# Fitting a nanobody to a helical face of arsenate reductase

How do you grip a surface that offers mostly methionines, small aliphatic side chains, an aromatic ring and a scattering of polar groups? That was the chemical problem posed by this site on an arsenate reductase from Bacteroidota. Every structure here was computed, and every statement about binding rests on calculated interface scores, with no experiment behind it.

The target sequence: MHLRNEELTLLYNANNSRDRQTLAMAMTITSHINKQEVNSVNISGTMFRLMVDRLQTDPKRLLNKADLEYQRIHRGSEYNTAIWLEAIKRRPELLRAPVAMYRGKAIICDTPTSIFRLVGPASATA

The starting nanobody: QVQLQESGGGLVQAGGSLRLSCAASGTTFIIYAAGWYRQAPGKERELVAGILNDGSPAYADSVKSRFTISRDNAKNTVYLQMNSLKPEDTAVYYCAAVFAGDLRRLYWGQGTQVTVSS

Predicted structure:
């Protein structure tokens, strides 16, 4: 299955109001949103790994360092996306901020308007 | 019935300014998030600026520092102040919004023409 450049993938916690704001901002970017909601059983591990691989920043910034689960999964510099995703599914608060991927780029949305950084010159609108 | 109505477009000389308005009607819900788009002839529609319910703005690089997006929740209206206009800014400008009561649907206005002469 090929990743569609016009589809926006958003990993987010629907119970978090700032994450819902991020989703609303994403809706102003495109109608084609792949919602990866962390409380859902349908989260794709393959998509999570791809999003982390496409980040231009330290992937550890995805995680809430004050959360006890962070200490359990991060001993030294070890990095394992499968362990991270399972931990986030158990404790959605471990996800510090939404992650968005659009047109092959992924960002951590430190603020709800951060998602706008994925917007460049318009692609095909059809 | 929910409607978005753009106004404020027109013809202006390069270096001039225009202020666009996007007023929501037919709903009791405030605009939760909104964006301004533009489409020039022969080009694809592009997002220009966005704004959240708390007033937090975002801008495309091409208009940063020249355009300012703002909102008035009492009037359920979003504004786009366009300064230092260039012929490249010539386009139909569209408002799009998501409302607090229905975060699943994006509503569109009909568009307003902006023409910048050199």
């Amino acid at each position: 299955m090929h990743l569609r450049n016009e589809e926006l993938t958003l990993l987010y916690n629907a119970n978090n109001s700032r994450d819902r704001q991020t989703l609303a901002m994403a809706m102003t970017i495109t109608s084609h949103i792949n919602k990866q909601e962390v409380n859902s059983v349908n989260i794709s591990g393959t998509m999570f790994r791809l999003m982390v691989d496409r980040l231009q920043t330290d992937p550890k910034r995805l995680l809430n360092k004050a959360d006890l689960e962070y200490q359990r999964i991060h001993r030294g510099s070890e990095y394992n996306t499968a362990i991270w995703l399972e931990a986030i599914k158990r404790r959605p608060e471990l996800l510090r901020a939404p992650v968005a991927m659009y047109r092959g780029k992924a960002i951590i949305c430190d603020t709800p308007t951060s998602i706008f950084r994925l917007v460049g010159p318009a692609s095909a609108t059809a | 019935q929910v409607q978005l109505q753009e106004s404020g477009g027109g013809l202006v000389q390069a270096g001039g300014s225009l202020r666009l308005s996007c007023a929501a009607s037919g709903t009791t819900f405030i605009i939760y998030a909104a964006g301004w788009y533009r489409q020039a002839p022969g080009k694809e529609r592009e997002l220009v600026a966005g704004i959240l319910n708390d007033g937090s703005p975002a801008y495309a690089d091409s208009v940063k520092s020249r355009f300012t997006i703002s909102r008035d929740n009492a009037k359920n209206t979003v504004y786009l102040q366009m300064n230092s206009l260039k012929p490249e800014d010539t386009a139909v400008y569209y408002c799009a919004a998501v409302f607090a009561g229905d975060l699943r649907r994006l509503y569109w206005g009909q568009g307003t023409q902006v023409t910048v002469s050199s």

Numbering runs sequentially along each chain, following no antibody scheme. At the start, the nanobody's three CDR loops lay against the target helix bearing Gln21, Ala24, Met25, Met27 and Thr28. CDR2 and framework Leu47 also reached a second target patch, comprising Pro112, Thr113 and Phe116. Each variant changed the best nanobody so far, the incumbent, and was judged against it.

## 1. Positions 51 and 58

I51M + A58I, both in CDR2, ranked far lower. Binder Ile51 had only grazed target Met25, while Ala58 had rested against Thr113 and Phe116. The variant could not be docked reliably, so crowding by the larger Ile58 was only a guess.

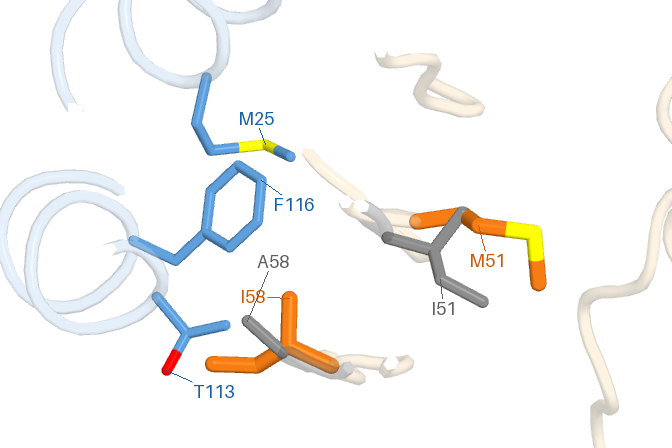
A58I and I51M near target Met25, Thr113 and Phe116, with old side chains gray, new ones orange and target residues blue. The close-ups each come from a single predicted structure, whose polar contacts are dashed; the text counts only contacts that most of the models share.

## 2. Positions 52 and 53

L52Y + N53D was predicted to be strongly deleterious. In CDR2, Leu52 had bridged target Gln21, Met25, Pro112 and Thr113, and Asn53 had hydrogen-bonded to Gln21. No dependable binding mode emerged. Either the bulky ring or the replacement of an amide by a charge could have been responsible.

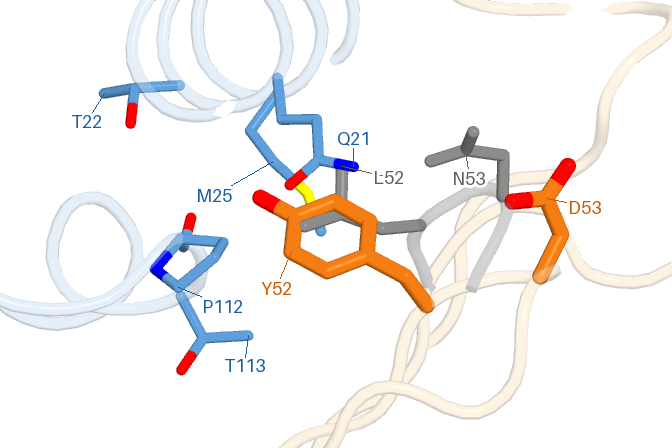
L52Y and N53D with target Gln21, Met25, Pro112 and Thr113.

## 3. Positions 56 and 98

S56R + V98Y was expected to reduce affinity sharply. CDR2's Ser56 had skimmed target Thr113, and CDR3's Val98 had leaned on Met27. Both replacements were much larger, but with the variant's placement uncertain, neither could be singled out.

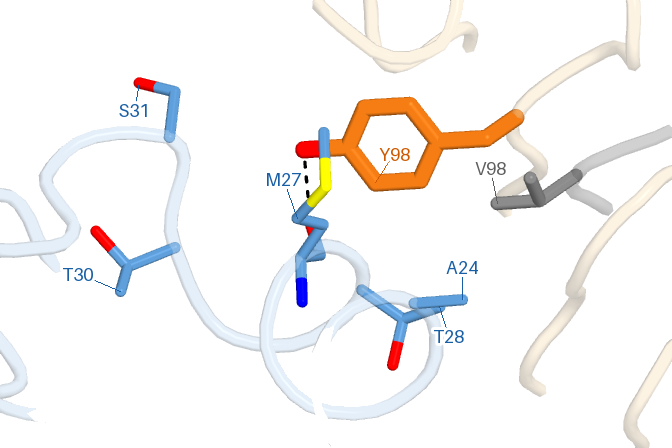
V98Y beside target Ala24, Met27 and Thr28.

## 4. Positions 56 and 103

By the score, S56I + L103V was far inferior. Binder Ser56 and CDR3's Leu103 had made only glancing contact with target Thr113 and Met27, respectively. Those contacts did not explain why the model no longer settled on a complex.

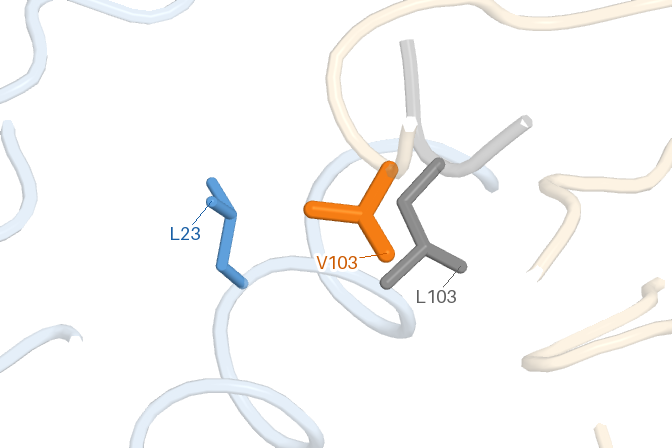
L103V near target Leu23.

## 5. Positions 51 and 52

I51Y + L52Y also ranked far lower. Adjacent CDR2 aliphatics, one marginal to target Met25 and one bridging both patches, became aromatics, and no trustworthy pose remained. Tyr52 had now accompanied a large loss twice, hinting at limited room, though it was never tested alone.

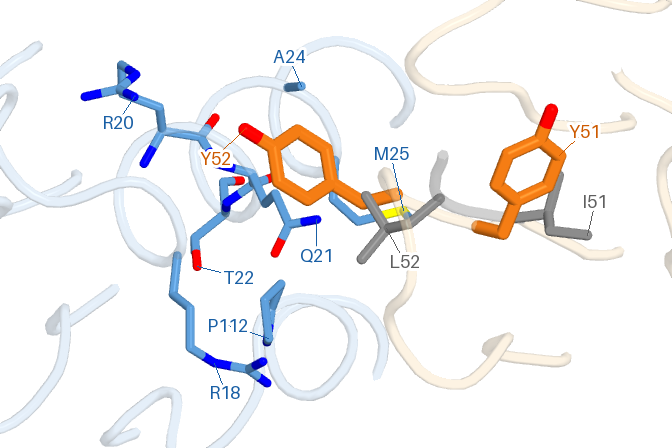
L52Y and I51Y laid onto the earlier design's pose, near target Gln21, Met25 and Pro112.

## 6. Positions 52 and 103

L52I + L103M ranked higher and became the incumbent. Binder Ile52 kept the contacts with target Met25, Pro112 and Thr113 but gave up Gln21. In CDR3, Met103 settled against target Ala24, whereas leucine had just brushed Met27. Methionine's flexible, unbranched chain may have reached the helix more easily.

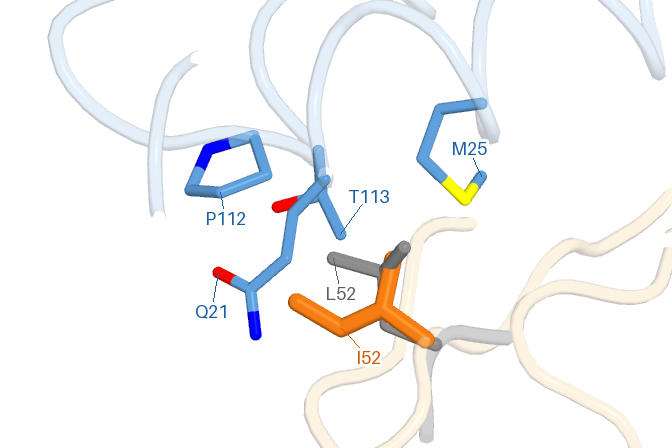
L52I among target Gln21, Met25, Pro112 and Thr113.

## 7. Positions 34 and 52

A34S + I52E was predicted to be highly deleterious. CDR1's Ala34 had scarcely met target Thr28, but Ile52 had sat against Met25, Pro112 and Thr113. The variant lacked a credible pose. Putting a carboxylate in that largely nonpolar setting plausibly carried a desolvation cost.

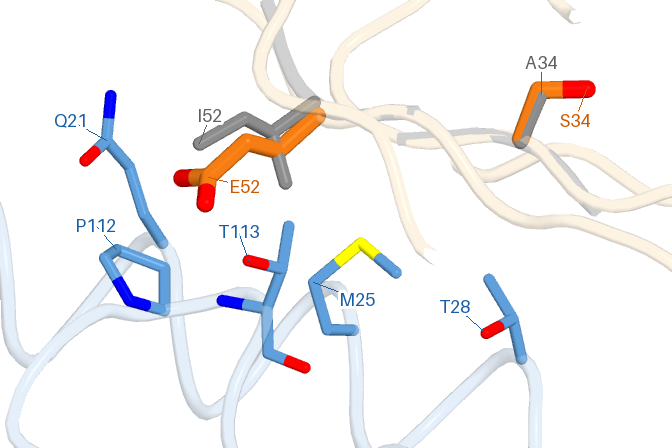
I52E and A34S laid onto the earlier design's pose, with target Met25, Thr28, Pro112 and Thr113.

## 8. Positions 57 and 105

A large drop in affinity was expected for P57E + R105V. CDR2's Pro57 had lain at the fringe of target Thr113, and CDR3's Arg105 at the fringe of Met27. Such slight contacts could not account for the unreliable docking that followed. Loop shape or the shift toward negative charge may have mattered.

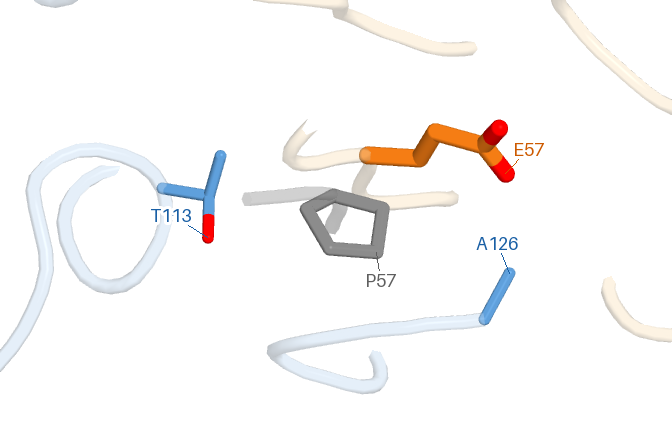
P57E with target Thr113 and Ala126.

## 9. Positions 52 and 104

I52L + R104K was predicted to be neutral, so the incumbent stayed. Binder Leu52 regained target Gln21, while CDR3's Lys104, like the arginine, hardly engaged Met27. Leucine and isoleucine thus looked interchangeable, which suggested, without proving, that Met103 had supplied the earlier gain.

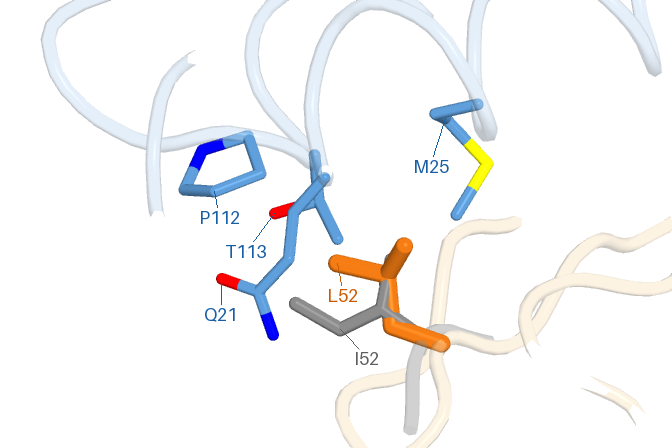
I52L among target Gln21, Met25, Pro112 and Thr113.

## 10. Positions 58 and 98

A58G + V98R ranked far lower. Without its methyl group, binder position 58 nearly lost touch with target Thr113 and Phe116. Arg98 retained valine's contact with Met27 and hydrogen-bonded to its backbone. Elsewhere, binder Ile52 gained Gln21 and Pro57 made a backbone hydrogen bond to Thr113, but Leu47 lost Val119. The new hydrogen bonds apparently did not repay the lost packing or the cost of accommodating a charge.

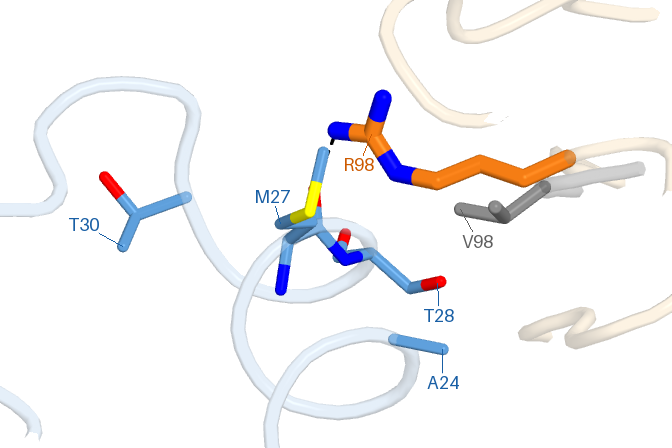
V98R beside target Ala24, Met27, Thr28 and Thr30.

## 11. Positions 52 and 98

I52L + V98K proved far inferior by the score, and its binding mode was unresolved. Leucine had already been tolerated at binder position 52. Suspicion therefore fell on Lys98, a long, charged replacement for the valine against target Met27.

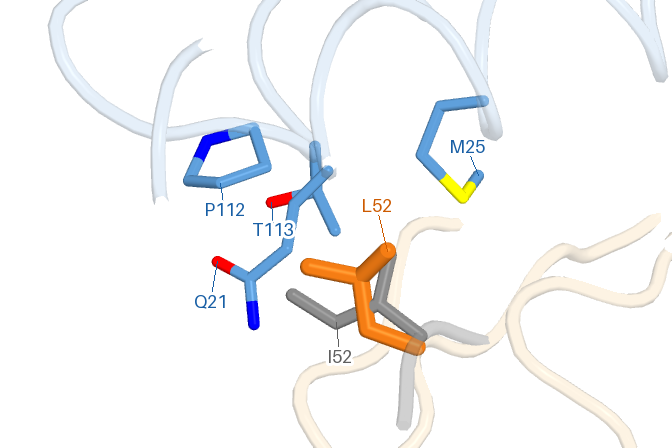
I52L laid onto the earlier design's pose, with target Gln21, Met25, Pro112 and Thr113.

## 12. Positions 35 and 100

G35T + A100S was expected to enhance affinity, and both changes were carried forward. CDR1's Gly35 had offered target Thr28 almost nothing, whereas threonine both nestled against it and hydrogen-bonded to it. Binder Tyr37 gained a hydrogen bond to the Ile29 backbone, and Ile52 reached Gln21. CDR3 position 100 made no persistent contact before or after, so Thr35 was the likelier contributor.

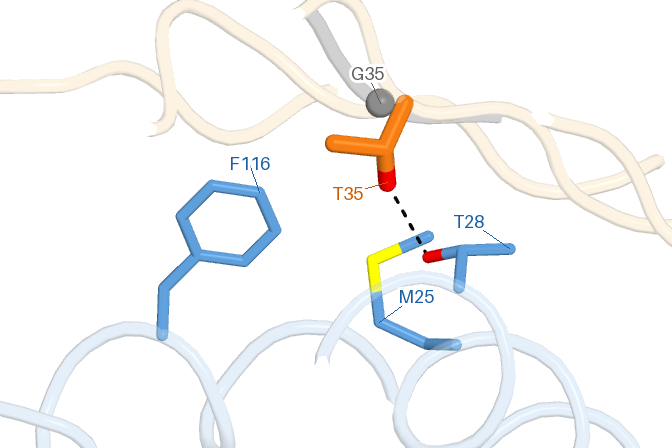
G35T with target Met25, Thr28 and Phe116.

## 13. Positions 32 and 106

Y32L + L106V was predicted to be beneficial and took over as incumbent. In CDR1, Leu32 kept tyrosine's contact with target Ala24 but dropped Gln21. In CDR3, Val106 exchanged leucine's contact with Thr28 for Met27 and Ala126. Binder Val98 also gained Ala24, and Met103 gained Leu23. Smaller side chains may have let the loops sit closer, though the credit could not be divided.

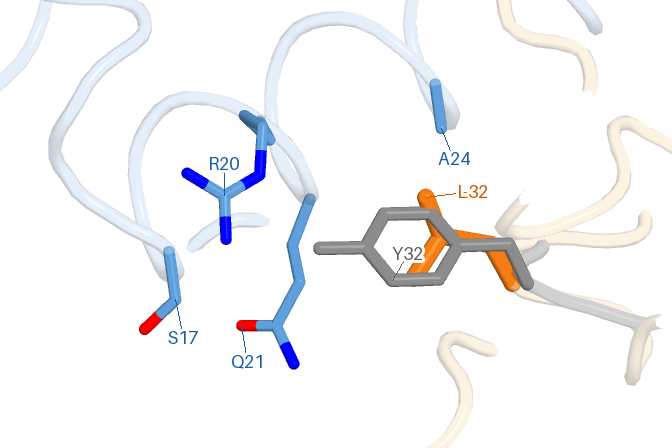
Y32L near target Ser17, Arg20, Gln21 and Ala24.

## 14. Positions 54 and 98

D54N + V98H ranked lower. CDR2 position 54 stayed peripheral to target Gln21. Binder His98 kept Ala24 and Met27 but lost Thr28, which Val106 picked up, and Met103 came away from Leu23 and Ala24. The larger, more polar ring probably disturbed the neighboring CDR3 packing.

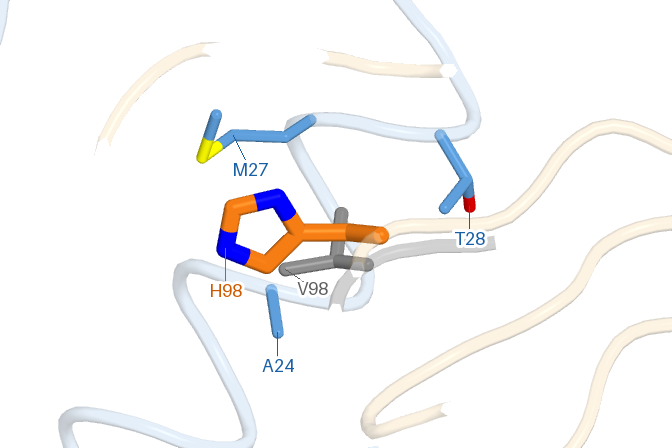
V98H against target Ala24, Met27 and Thr28.

## 15. Positions 33 and 52

A33L + I52E was expected to reduce affinity greatly, and the pose shifted. CDR1's Leu33 added target Gln21 to alanine's contacts with Ala24 and Met25. Binder Glu52 left Gln21 and Met25, stayed against Pro112, and hydrogen-bonded to Thr111 and Thr113.

Binder Tyr37 gained packing with Thr28 and Ile29, and Met103 with Arg20. However, Leu32 lost Ala24, Val98 lost Met27, and Asn53 lost its hydrogen bond to Gln21. The added bulk, the charge or both seemed to have displaced the nanobody along the site.

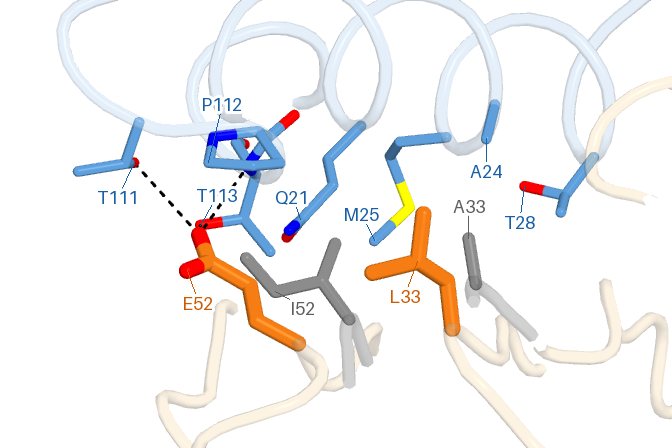
I52E and A33L with target Gln21, Ala24, Met25, Thr111, Pro112 and Thr113.

## What the predictions favored

The best design was variant 13, carrying Y32L + G35T + L52I + A100S + L103M + L106V. It ranked far higher than the start, with a confidently predicted interface.

Its sequence: QVQLQESGGGLVQAGGSLRLSCAASGTTFIILAATWYRQAPGKERELVAGIINDGSPAYADSVKSRFTISRDNAKNTVYLQMNSLKPEDTAVYYCAAVFSGDMRRVYWGQGTQVTVSS

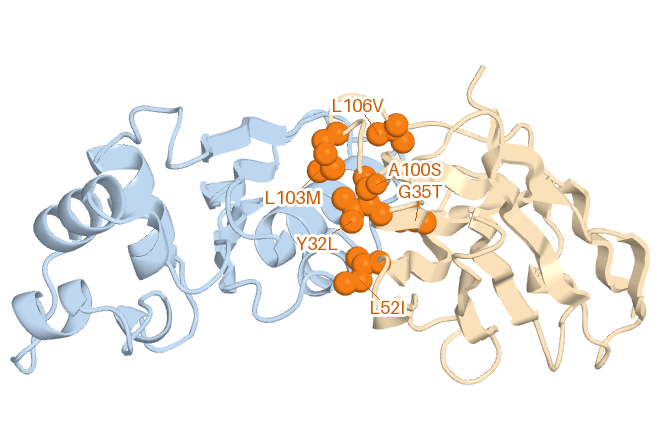
The final complex, with the target pale blue, the binder pale orange and side chains that differ from the start as orange spheres.

Along the target helix from Leu23 to Thr28, the predictions favored small or moderate nonpolar side chains: binder Leu32, Ala33, Val98, Val106 and a flexible Met103. Position 52 suited isoleucine or leucine, spanning target Met25 and Pro112. Binder Ala58 and Leu47 covered target Phe116, while Val106 and framework Trp108 met Ala126.

The favored polar groups were uncharged and had definite partners. Binder Thr35 hydrogen-bonded to target Thr28, Asn53 to Gln21, and Tyr37 to the backbone of Thr28 and Ile29.

The predictions disfavored variants with tyrosine or glutamate at 52, larger aromatic or charged residues at 98, or isoleucine or glycine at 58. All came paired with other changes, so each warning remained an inference. Overall, this target appeared to want close nonpolar packing, with hydrogen bonds added only where they left that packing intact.